# Side-chain changes in a minibinder against a Portibacter LytTR-type protein

The target is an HTH LytTR-type domain-containing protein from Portibacter, possibly represented here by a single domain. Its site combines hydrophobic residues near both ends of the chain with loops bearing polar and charged side chains. The binder is a 73-residue miniprotein of helices and strands. All structures and outcomes here are computed, and none is measured.

Target sequence: MYSFVAFCITQNQDMKIINPLIRKEGEINLMTASKAKIKLISSNKIHIIHKADILYLSADSNYCKVVLKSGKKILCSQTLKSVQEKLKSPHFFRCHQSYVFNMNYLESVCSTMSELHLIDGTIVPISRSNRAELKSLLKIWFD

Starting binder: SPKEKSEEQLREDLKEIRPLLKPQGEVHVEMSEEDYERFIELAQEEGYVAMAYPLKDSGGKRYDVAVAPKLKQ

Computed backbone of the complex, before any changes:
């Protein structure tokens, strides 16, 4: 006996249907559909955003500013911690108490590991306590 | 053995899925607390970055493991 799960891994441009082979029951369960979108709540509306469109997040008092690669900015009534917890994605790393960035849009990291640069020219600080972990993640992601 | 075949099939699925993922794509797999460490090892061997997130409703018994293709250098 077998079952298929056709699931869609959505990206900011396309939805893809993946037809993974299902393992025998009781060994390892494959798969829920990709959670490519995130719900963000601002003072005047609800935003449904593809995670791949997110460039970085920053803390703004009790709010979270979500910056998209398009340049659009969403001021969320949710905290940075709350939005980070919803992401559940290896692409996002909290490099500073006030910042979470998307690894896909990393351009460079300075030699002192005190800041990083995103592809749009944004400069994001790296807190001292996060430098070692980021260095390890860079090896995993790019080596 | 059945366990070896299961892991072998998992590697093949990861290989088959990889070209279908855009660079920013990811796949989520739910599994038990006993399985996720080995799955992460397999995924990393197949060229993925993997992270596990405990599912709060499960009392820590089940995990959401997200896998994404490594970025090109």
């Amino acid at each position: 006996m077998y079952s298929f799960v056709a699931f869609c891994i959505t990206q900011n441009q396309d939805m893809k249907i993946i037809n993974p082979l299902i393992r025998k029951e009781g060994e390892i369960n494959l798969m829920t559909a990709s959670k490519a979108k995130i719900k963000l709540i601002s003072s005047n509306k609800i935003h449904i955003i593809h995670k791949a469109d997110i460039l970085y997040l920053s803390a703004d008092s009790n709010y979270c500013k979500v910056v998209l690669k398009s340049g659009k900015k969403i001021l969320c009534s949710q905290t940075l911690k709350s939005v980070q917890e919803k992401l559940k994605s290896p692409h996002f790393f909290r490099c500073h108490q006030s910042y979470v960035f998307n690894m896909n849009y990393l351009e460079s990291v300075c030699s002192t590991m005190s800041e990083l640069h995103l592809i749009d020219g944004t400069i994001v600080p790296i807190s001292r306590s996060n430098r070692a972990e980021l260095k390890s993640l860079l090896k995993i992601w790019f080596d | 053995s059945p366990k070896e075949k299961s892991e072998e099939q998992l590697r093949e699925d990861l290989k088959e899925i990889r070209p279908l993922l855009k660079p920013q794509g990811e796949v989520h797999v739910e599994m038990s607390e006993e399985d996720y460490e080995r799955f992460i090892e397999l995924a990393q061997e197949e060229g993925y970055v993997a992270m596990a997130y405990p599912l709060k409703d499960s009392g820590g018994k089940r995990y959401d493991v997200a896998v994404a293709p490594k970025l090109k250098q």

Mutations always refer to the binder. Each trial modifies the incumbent, the best design so far, and is compared with it.

## 1. V49F

The V49F variant is predicted to bind less strongly than the starting design, which remains the incumbent. In the binder's second strand, V49 rests against target I140 and W141. Phenylalanine yields no reliable model of the complex, suggesting that this patch has little room for a ring.

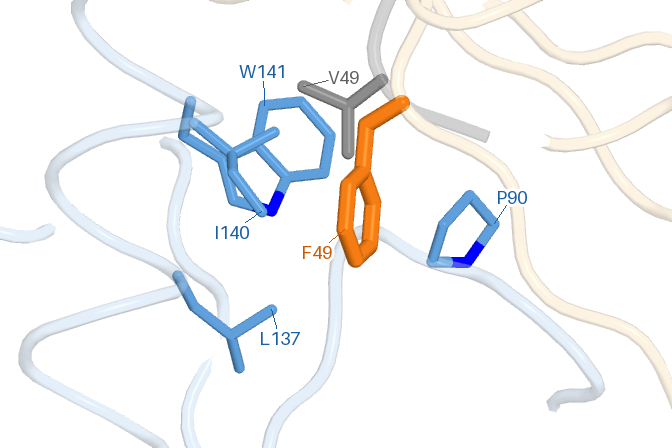
V49F beside target I140 and W141, with the old side chain gray, the new one orange and target residues blue. Only one of the repeated predictions is pictured each time, with dashes for its possible hydrogen bonds; the text follows the consensus of the predictions, so the two can differ.

## 2. L10E

Introducing L10E leaves predicted affinity about the same, and the mutation is not kept. Neither side chain at this position in the binder's first helix makes a persistent target contact, consistent with the neutral result.

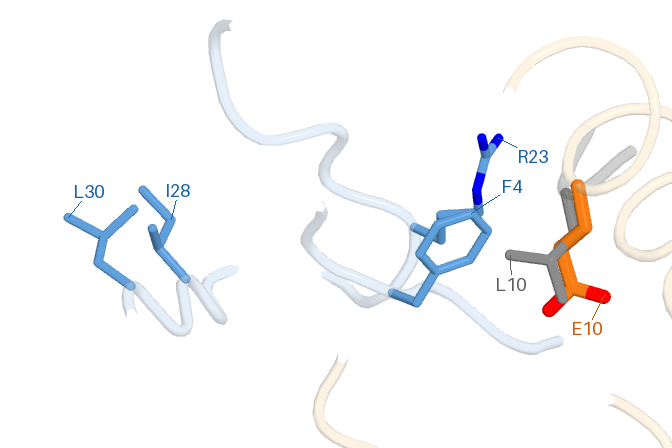
L10E with target F4, R23, I28 and L30.

## 3. Q9W+E16L+Q24D+V27Q

The modelled complex with Q9W+E16L+Q24D+V27Q is tighter, and this variant becomes the incumbent. In the first helix, position 9 moves from target R23 to Q11, while position 16 still has no lasting contact. Loop residue 24 keeps target A52 but exchanges N104 packing and a Y105 hydrogen bond for a backbone hydrogen bond to H91. In the first strand, residue 27 leaves target F7 to hydrogen-bond with N19 and lie against L21.

The binder shifts, and its E30 pairs backbones with target K16. The new hydrogen bonds may help, but no single mutation can be credited.

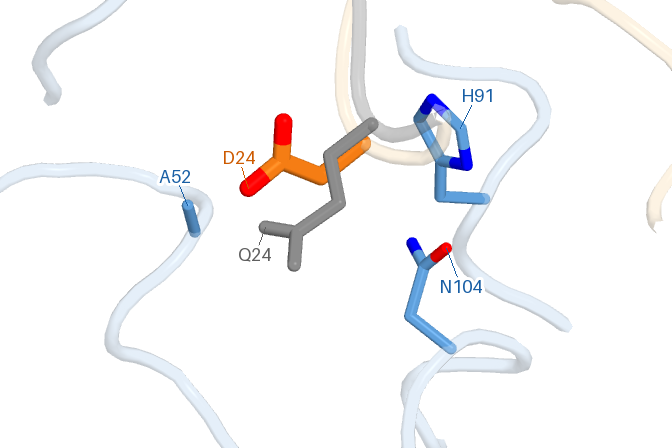
Q24D near target A52, H91 and N104, with the old binder superposed on the new pose.

## 4. M31R

The predicted binding of M31R is judged equivalent to that of the incumbent, which stays. Methionine in the first strand touches target M15, whereas arginine finds no stable partner. As the binder moves, its I17 leaves target L21 for F4 and M15, so gains elsewhere may offset the losses.

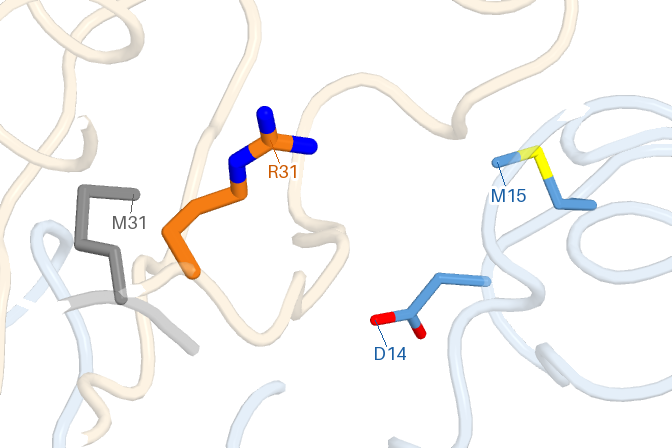
M31R with target D14 and M15.

## 5. L20F

The binder bearing L20F performs like the incumbent in the prediction and is not adopted. This first-helix position trades target L21 for M15 as the binder repositions. Exchanging one hydrophobic partner for another plausibly brings little net change.

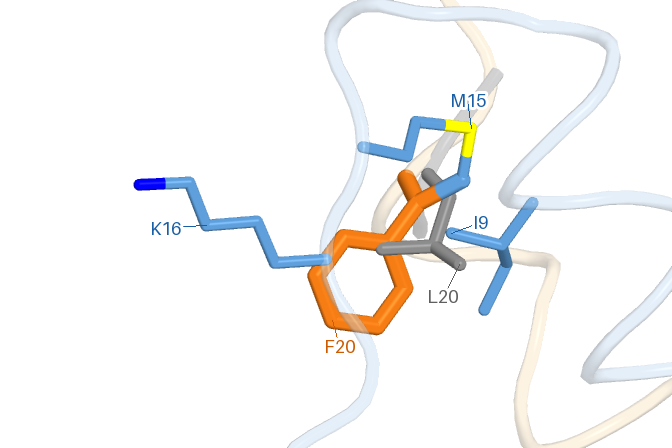
L20F near target I9, M15 and K16, with the old binder superposed on the new pose.

## 6. L71F

The predicted effect of L71F on binding is an improvement, and it is carried forward. In the binder's terminal loop, both residues contact target M103, N104, W141 and F142 and share a backbone hydrogen bond with W141. The larger ring may fill this aromatic patch better. An accompanying shift also brings binder D13 against target V5, and binder L14 and I17 against target F4.

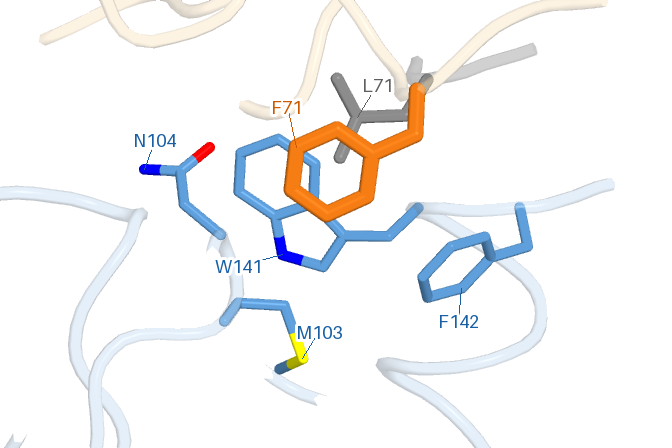
L71F among target M103, N104, W141 and F142.

## 7. A66V

The A66V variant is expected to bind less strongly than the incumbent and is set aside. Either residue in the third strand meets target P90, but the binder shifts, separating its L14 and V29 from target F4 and its L20 from target M15. In this background, the added bulk may disturb packing elsewhere.

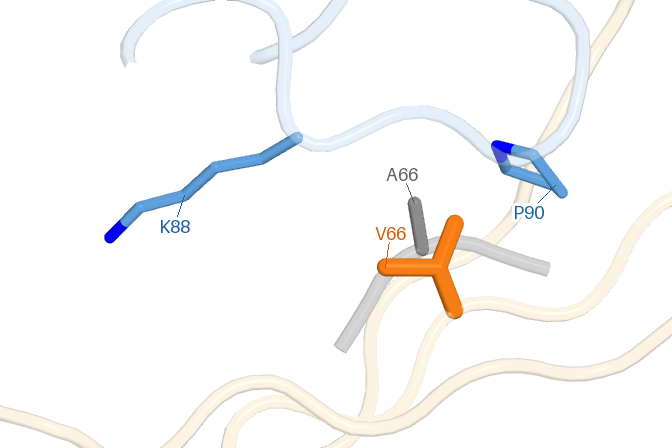
A66V beside target K88 and P90.

## 8. D13P+L20F+A66V

Introducing D13P+L20F+A66V sharply lowers predicted affinity, so the incumbent stands. Beforehand, binder D13 touches target F4, V5 and L21, while binder L20 and A66 touch target M15 and P90, respectively. The variant cannot be placed with confidence. Proline lacks the backbone amide hydrogen and could disrupt the first helix, although its effect is not isolated.

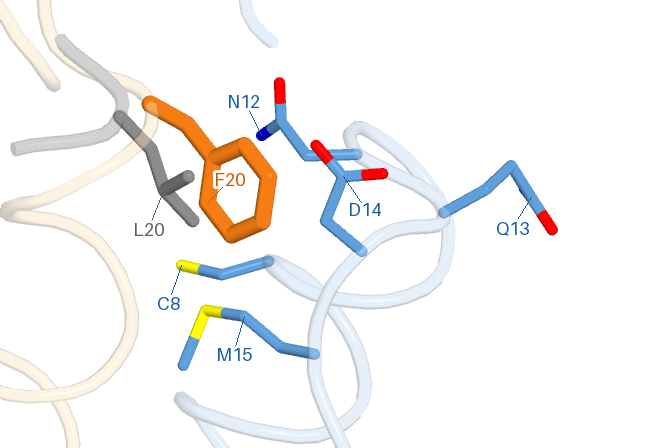
L20F near target C8, N12 and M15, with the variant superposed on the earlier pose.

## 9. F71V

The F71V complex is modelled as less tight, and phenylalanine is retained. Valine only grazes target W141 and F142, losing the loop's broader packing and its backbone hydrogen bond. Together with trial 6, this suggests that the patch rewards a large hydrophobic side chain.

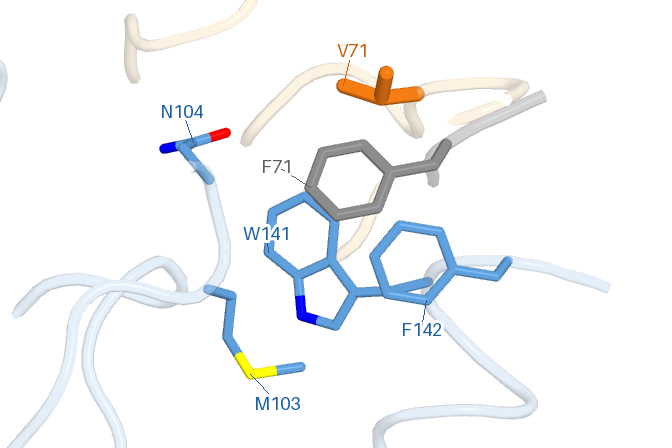
F71V with target M103, N104, W141 and F142.

## 10. L16Y+E26G+S32T

The predicted binding of L16Y+E26G+S32T is judged worse, leaving the incumbent in place. In a shifted pose, helix residue 16 goes from brushing target I18 to contacting I28 and L30. Strand residue 32 remains unengaged. Glycine at loop position 26 pairs backbones with target S34 but forfeits a salt bridge to K51 and hydrogen bonds to S89 and H91. That loss may outweigh the new packing, though the mutations are not separated.

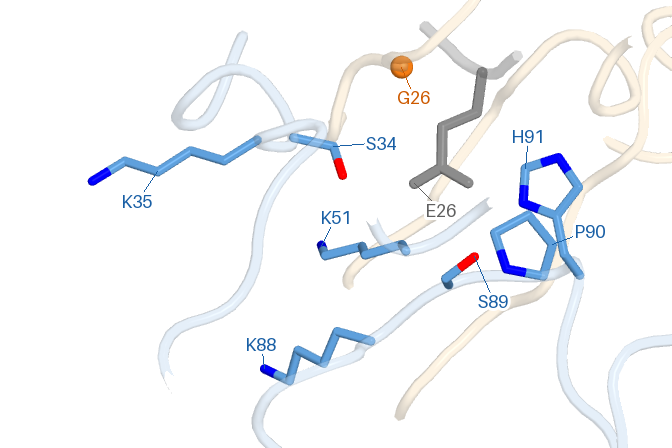
E26G near target S34, K51, S89 and H91.

## 11. I17M+P23G+L55F

The binder bearing I17M+P23G+L55F falls far below the incumbent in predicted binding and is discarded. Helix residue I17 originally lies against target F4 and C8. In the binder's loops, P23 skims target H91 and N104, and L55 skims target K88. No dependable pose emerges for the variant, so altered packing and extra flexibility from glycine are only possible explanations.

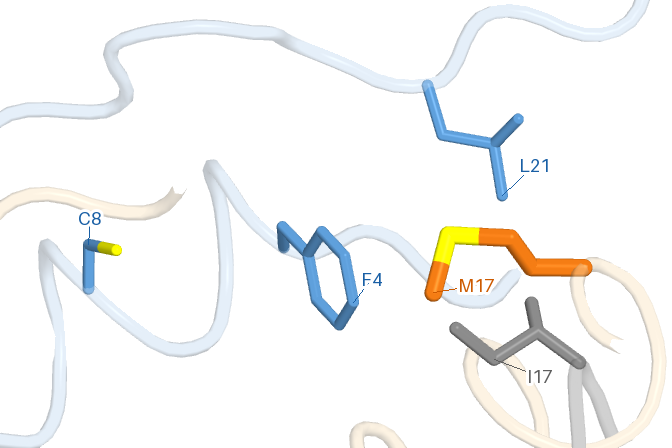
I17M with target F4, C8 and L21.

## 12. K70M

The computed effect of K70M is a reduction in binding, and lysine stays. Methionine in the terminal loop keeps target I140 and adds W141, while the binder shifts and its E26 loses a hydrogen bond to target H91. Since binder D24 and G25 gain backbone bonds to that histidine, the contacts do not clearly explain the decline.

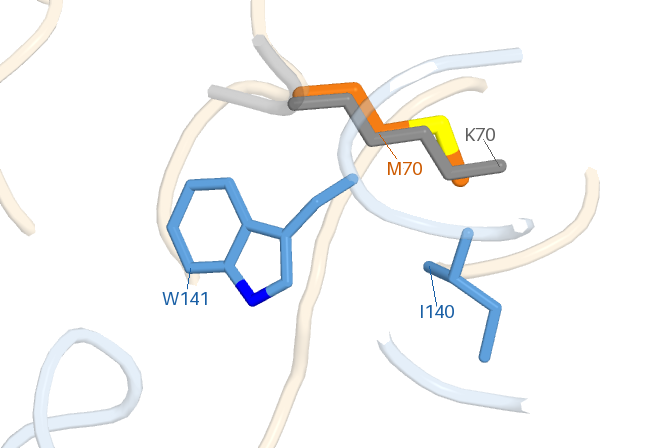
K70M beside target I140 and W141.

## 13. L10R

The L10R variant is predicted to bind far less strongly and is not kept. Neither residue holds a target contact, yet the binder moves and its D13, L14 and I17 all leave target F4. The harm appears indirect. Because glutamate is tolerated here in the starting background, arginine's length or positive charge may be responsible.

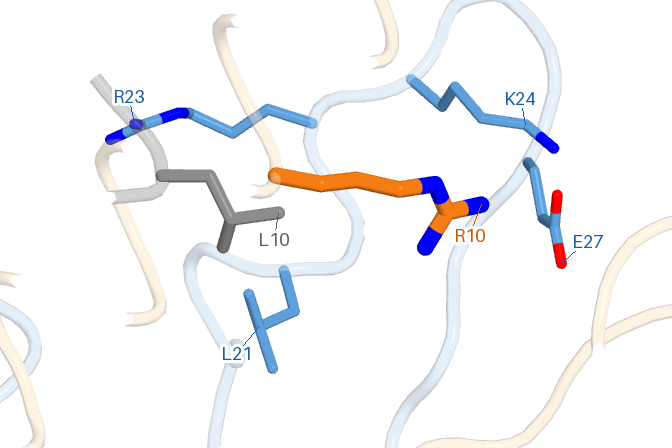
L10R near target L21, R23, K24 and E27.

## 14. L20F+Q44E+A66V

Introducing L20F+Q44E+A66V raises predicted affinity, and all three mutations enter the incumbent. Position 20 loses its steady contact with target M15, position 44 in the second helix has none before or after, and position 66 stays on target P90. The binder shifts, and its K70 gains a salt bridge to target D143, which may contribute.

L20F alone is neutral in trial 5, and A66V alone is unfavorable in trial 7. The gain could therefore reflect either Q44E or the combination.

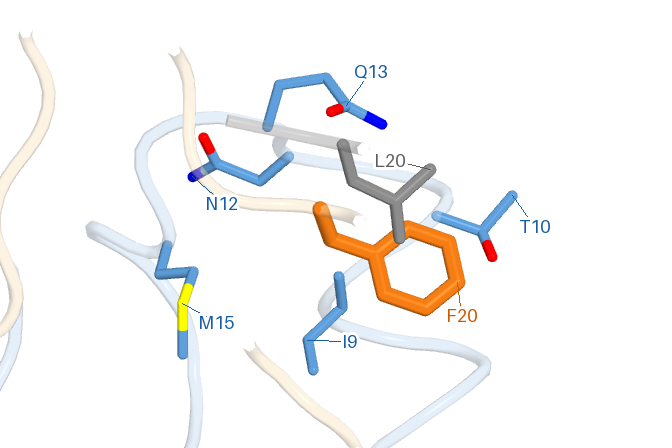
L20F with target I9, T10 and M15.

## 15. D13L

The D13L complex is predicted to be tighter, making this variant the incumbent. Aspartate in the first helix touches target L21 and forms a salt bridge with R23, whereas leucine settles against target I17 and L30. The pose changes, with binder K5, S6 and W9 reaching target L21, N19 and M1, respectively. A nonpolar residue here seems to seat the helix in a way that outweighs the lost charge pair.

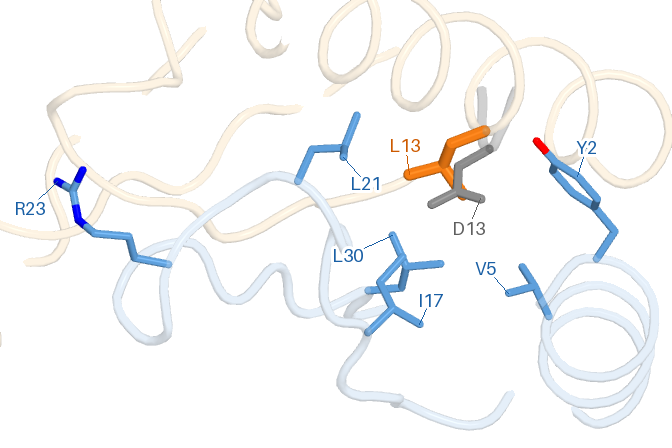
D13L among target I17, L21, R23 and L30.

## 16. W9S+H28I+Y53I+F71V

The computed binding of W9S+H28I+Y53I+F71V is judged worse, and the incumbent is unchanged. Serine loses the tryptophan's packing against target M1, I17 through P20, and I28. Strand residue 28 switches its backbone pairing from target M31 to T32. Strand residue 53 keeps target K88 but loses its hydrogen bond to the S89 backbone, and V71 only brushes target N104. Removing these rings probably erodes several parts of the interface at once.

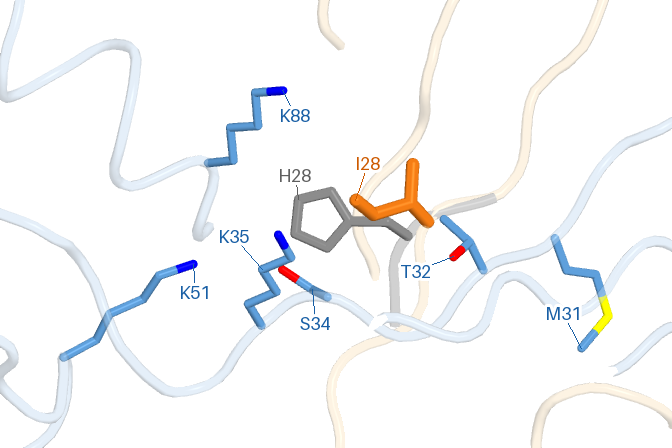
H28I with target M31, T32, S34 and K35.

## 17. S6H+L10V+L13F+Y53Q

The binder bearing S6H+L10V+L13F+Y53Q is predicted to underperform the incumbent and is dropped. In the first helix, H6 still hydrogen-bonds to target N19 but lacks serine's backbone bond and its contact with target L21. Binder V10 loses marginal contacts, while F13 adds target V5 to I17 and L30. Binder Q53 keeps target K88 without bonding to S89. The lost hydrogen bonds may matter, but individual effects remain unresolved.

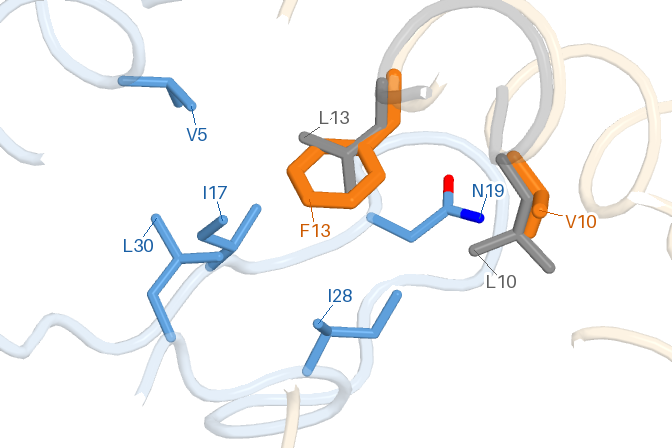
L13F and L10V near target V5, I17, N19, I28 and L30.

## 18. E26Q

The predicted effect of E26Q is a large reduction in binding, so glutamate remains. Glutamine in this loop still hydrogen-bonds to target S89 and adds a bond to the K88 backbone, but loses the K51 salt bridge and the H91 hydrogen bond. Binder D64 also loses its salt bridge to target K35. Glutamine and glutamate are similar in size, which points to the negative charge as the important feature.

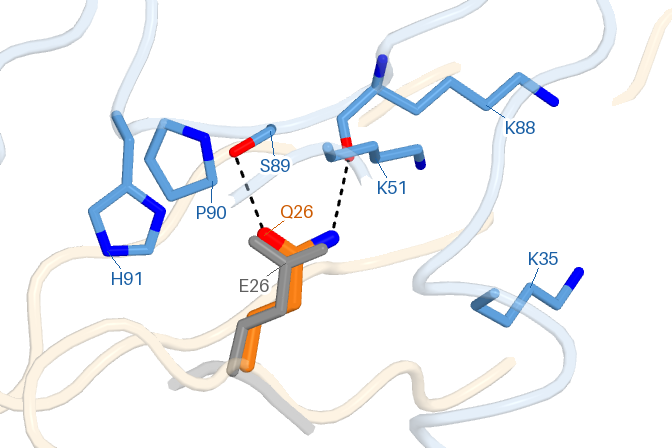
E26Q among target K51, K88, S89 and H91.

## 19. P2A+K5L+E12A+K70V

The P2A+K5L+E12A+K70V variant is expected to bind far less strongly and is not adopted. In the incumbent's first helix, P2 and E12 make only glancing contacts, and K5 rests on target L21. Loop residue K70 contacts target I140 and pairs with D143. The variant has no trustworthy pose. Losing that salt bridge is one plausible cause, but the helix mutations may also contribute.

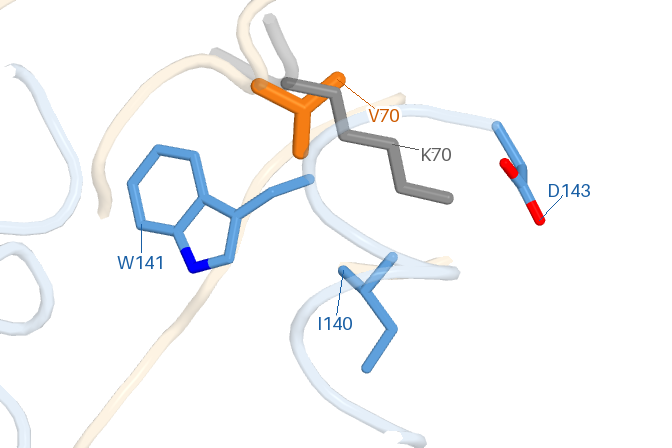
K70V beside target I140, W141 and D143.

## The final design and what the target favors

The best design is the trial 15 variant, whose predicted binding is far better than that of the starting binder and whose interface is confidently modelled. It carries Q9W+D13L+E16L+L20F+Q24D+V27Q+Q44E+A66V+L71F.

Final binder: SPKEKSEEWLRELLKLIRPFLKPDGEQHVEMSEEDYERFIELAEEEGYVAMAYPLKDSGGKRYDVVVAPKFKQ

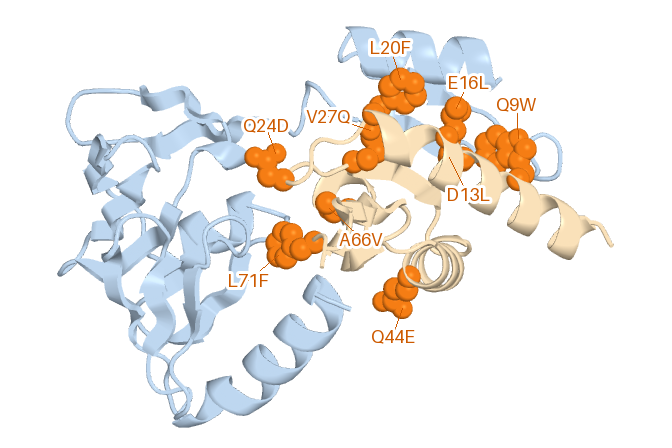
The final complex, with the target pale blue, the binder pale orange and side chains that differ from the start as orange spheres.

The predictions favor a hydrophobic face on the binder's first helix. W9 covers target M1, I17 through P20, and I28. Binder L13 meets target I17 and L30, while binder L16, I17 and F20 line the target's N-terminal helix. Of these, only leucine at 13 shows a benefit as a single mutation. Alongside, binder H28 and E30 pair backbones with target M31 and N29.

At the target's C-terminal patch, the models favor a large aromatic residue at binder position 71, a compact valine at 49, and lysine at 70 within reach of target D143. At the polar loops, they favor glutamate at 26, facing target K51, S89 and H91. Binder Y53 adds a hydrogen bond to the target S89 backbone, and binder M51 and V66 cover target P90.

The predictions argue against neutralizing position 26, shrinking 71, or placing phenylalanine at 49, methionine at 70 or arginine at 10. With less certainty, they also disfavor proline within the first helix and stripping rings from the interface. Added bulk at 66 depends on context, and is favored here only together with L20F and Q44E.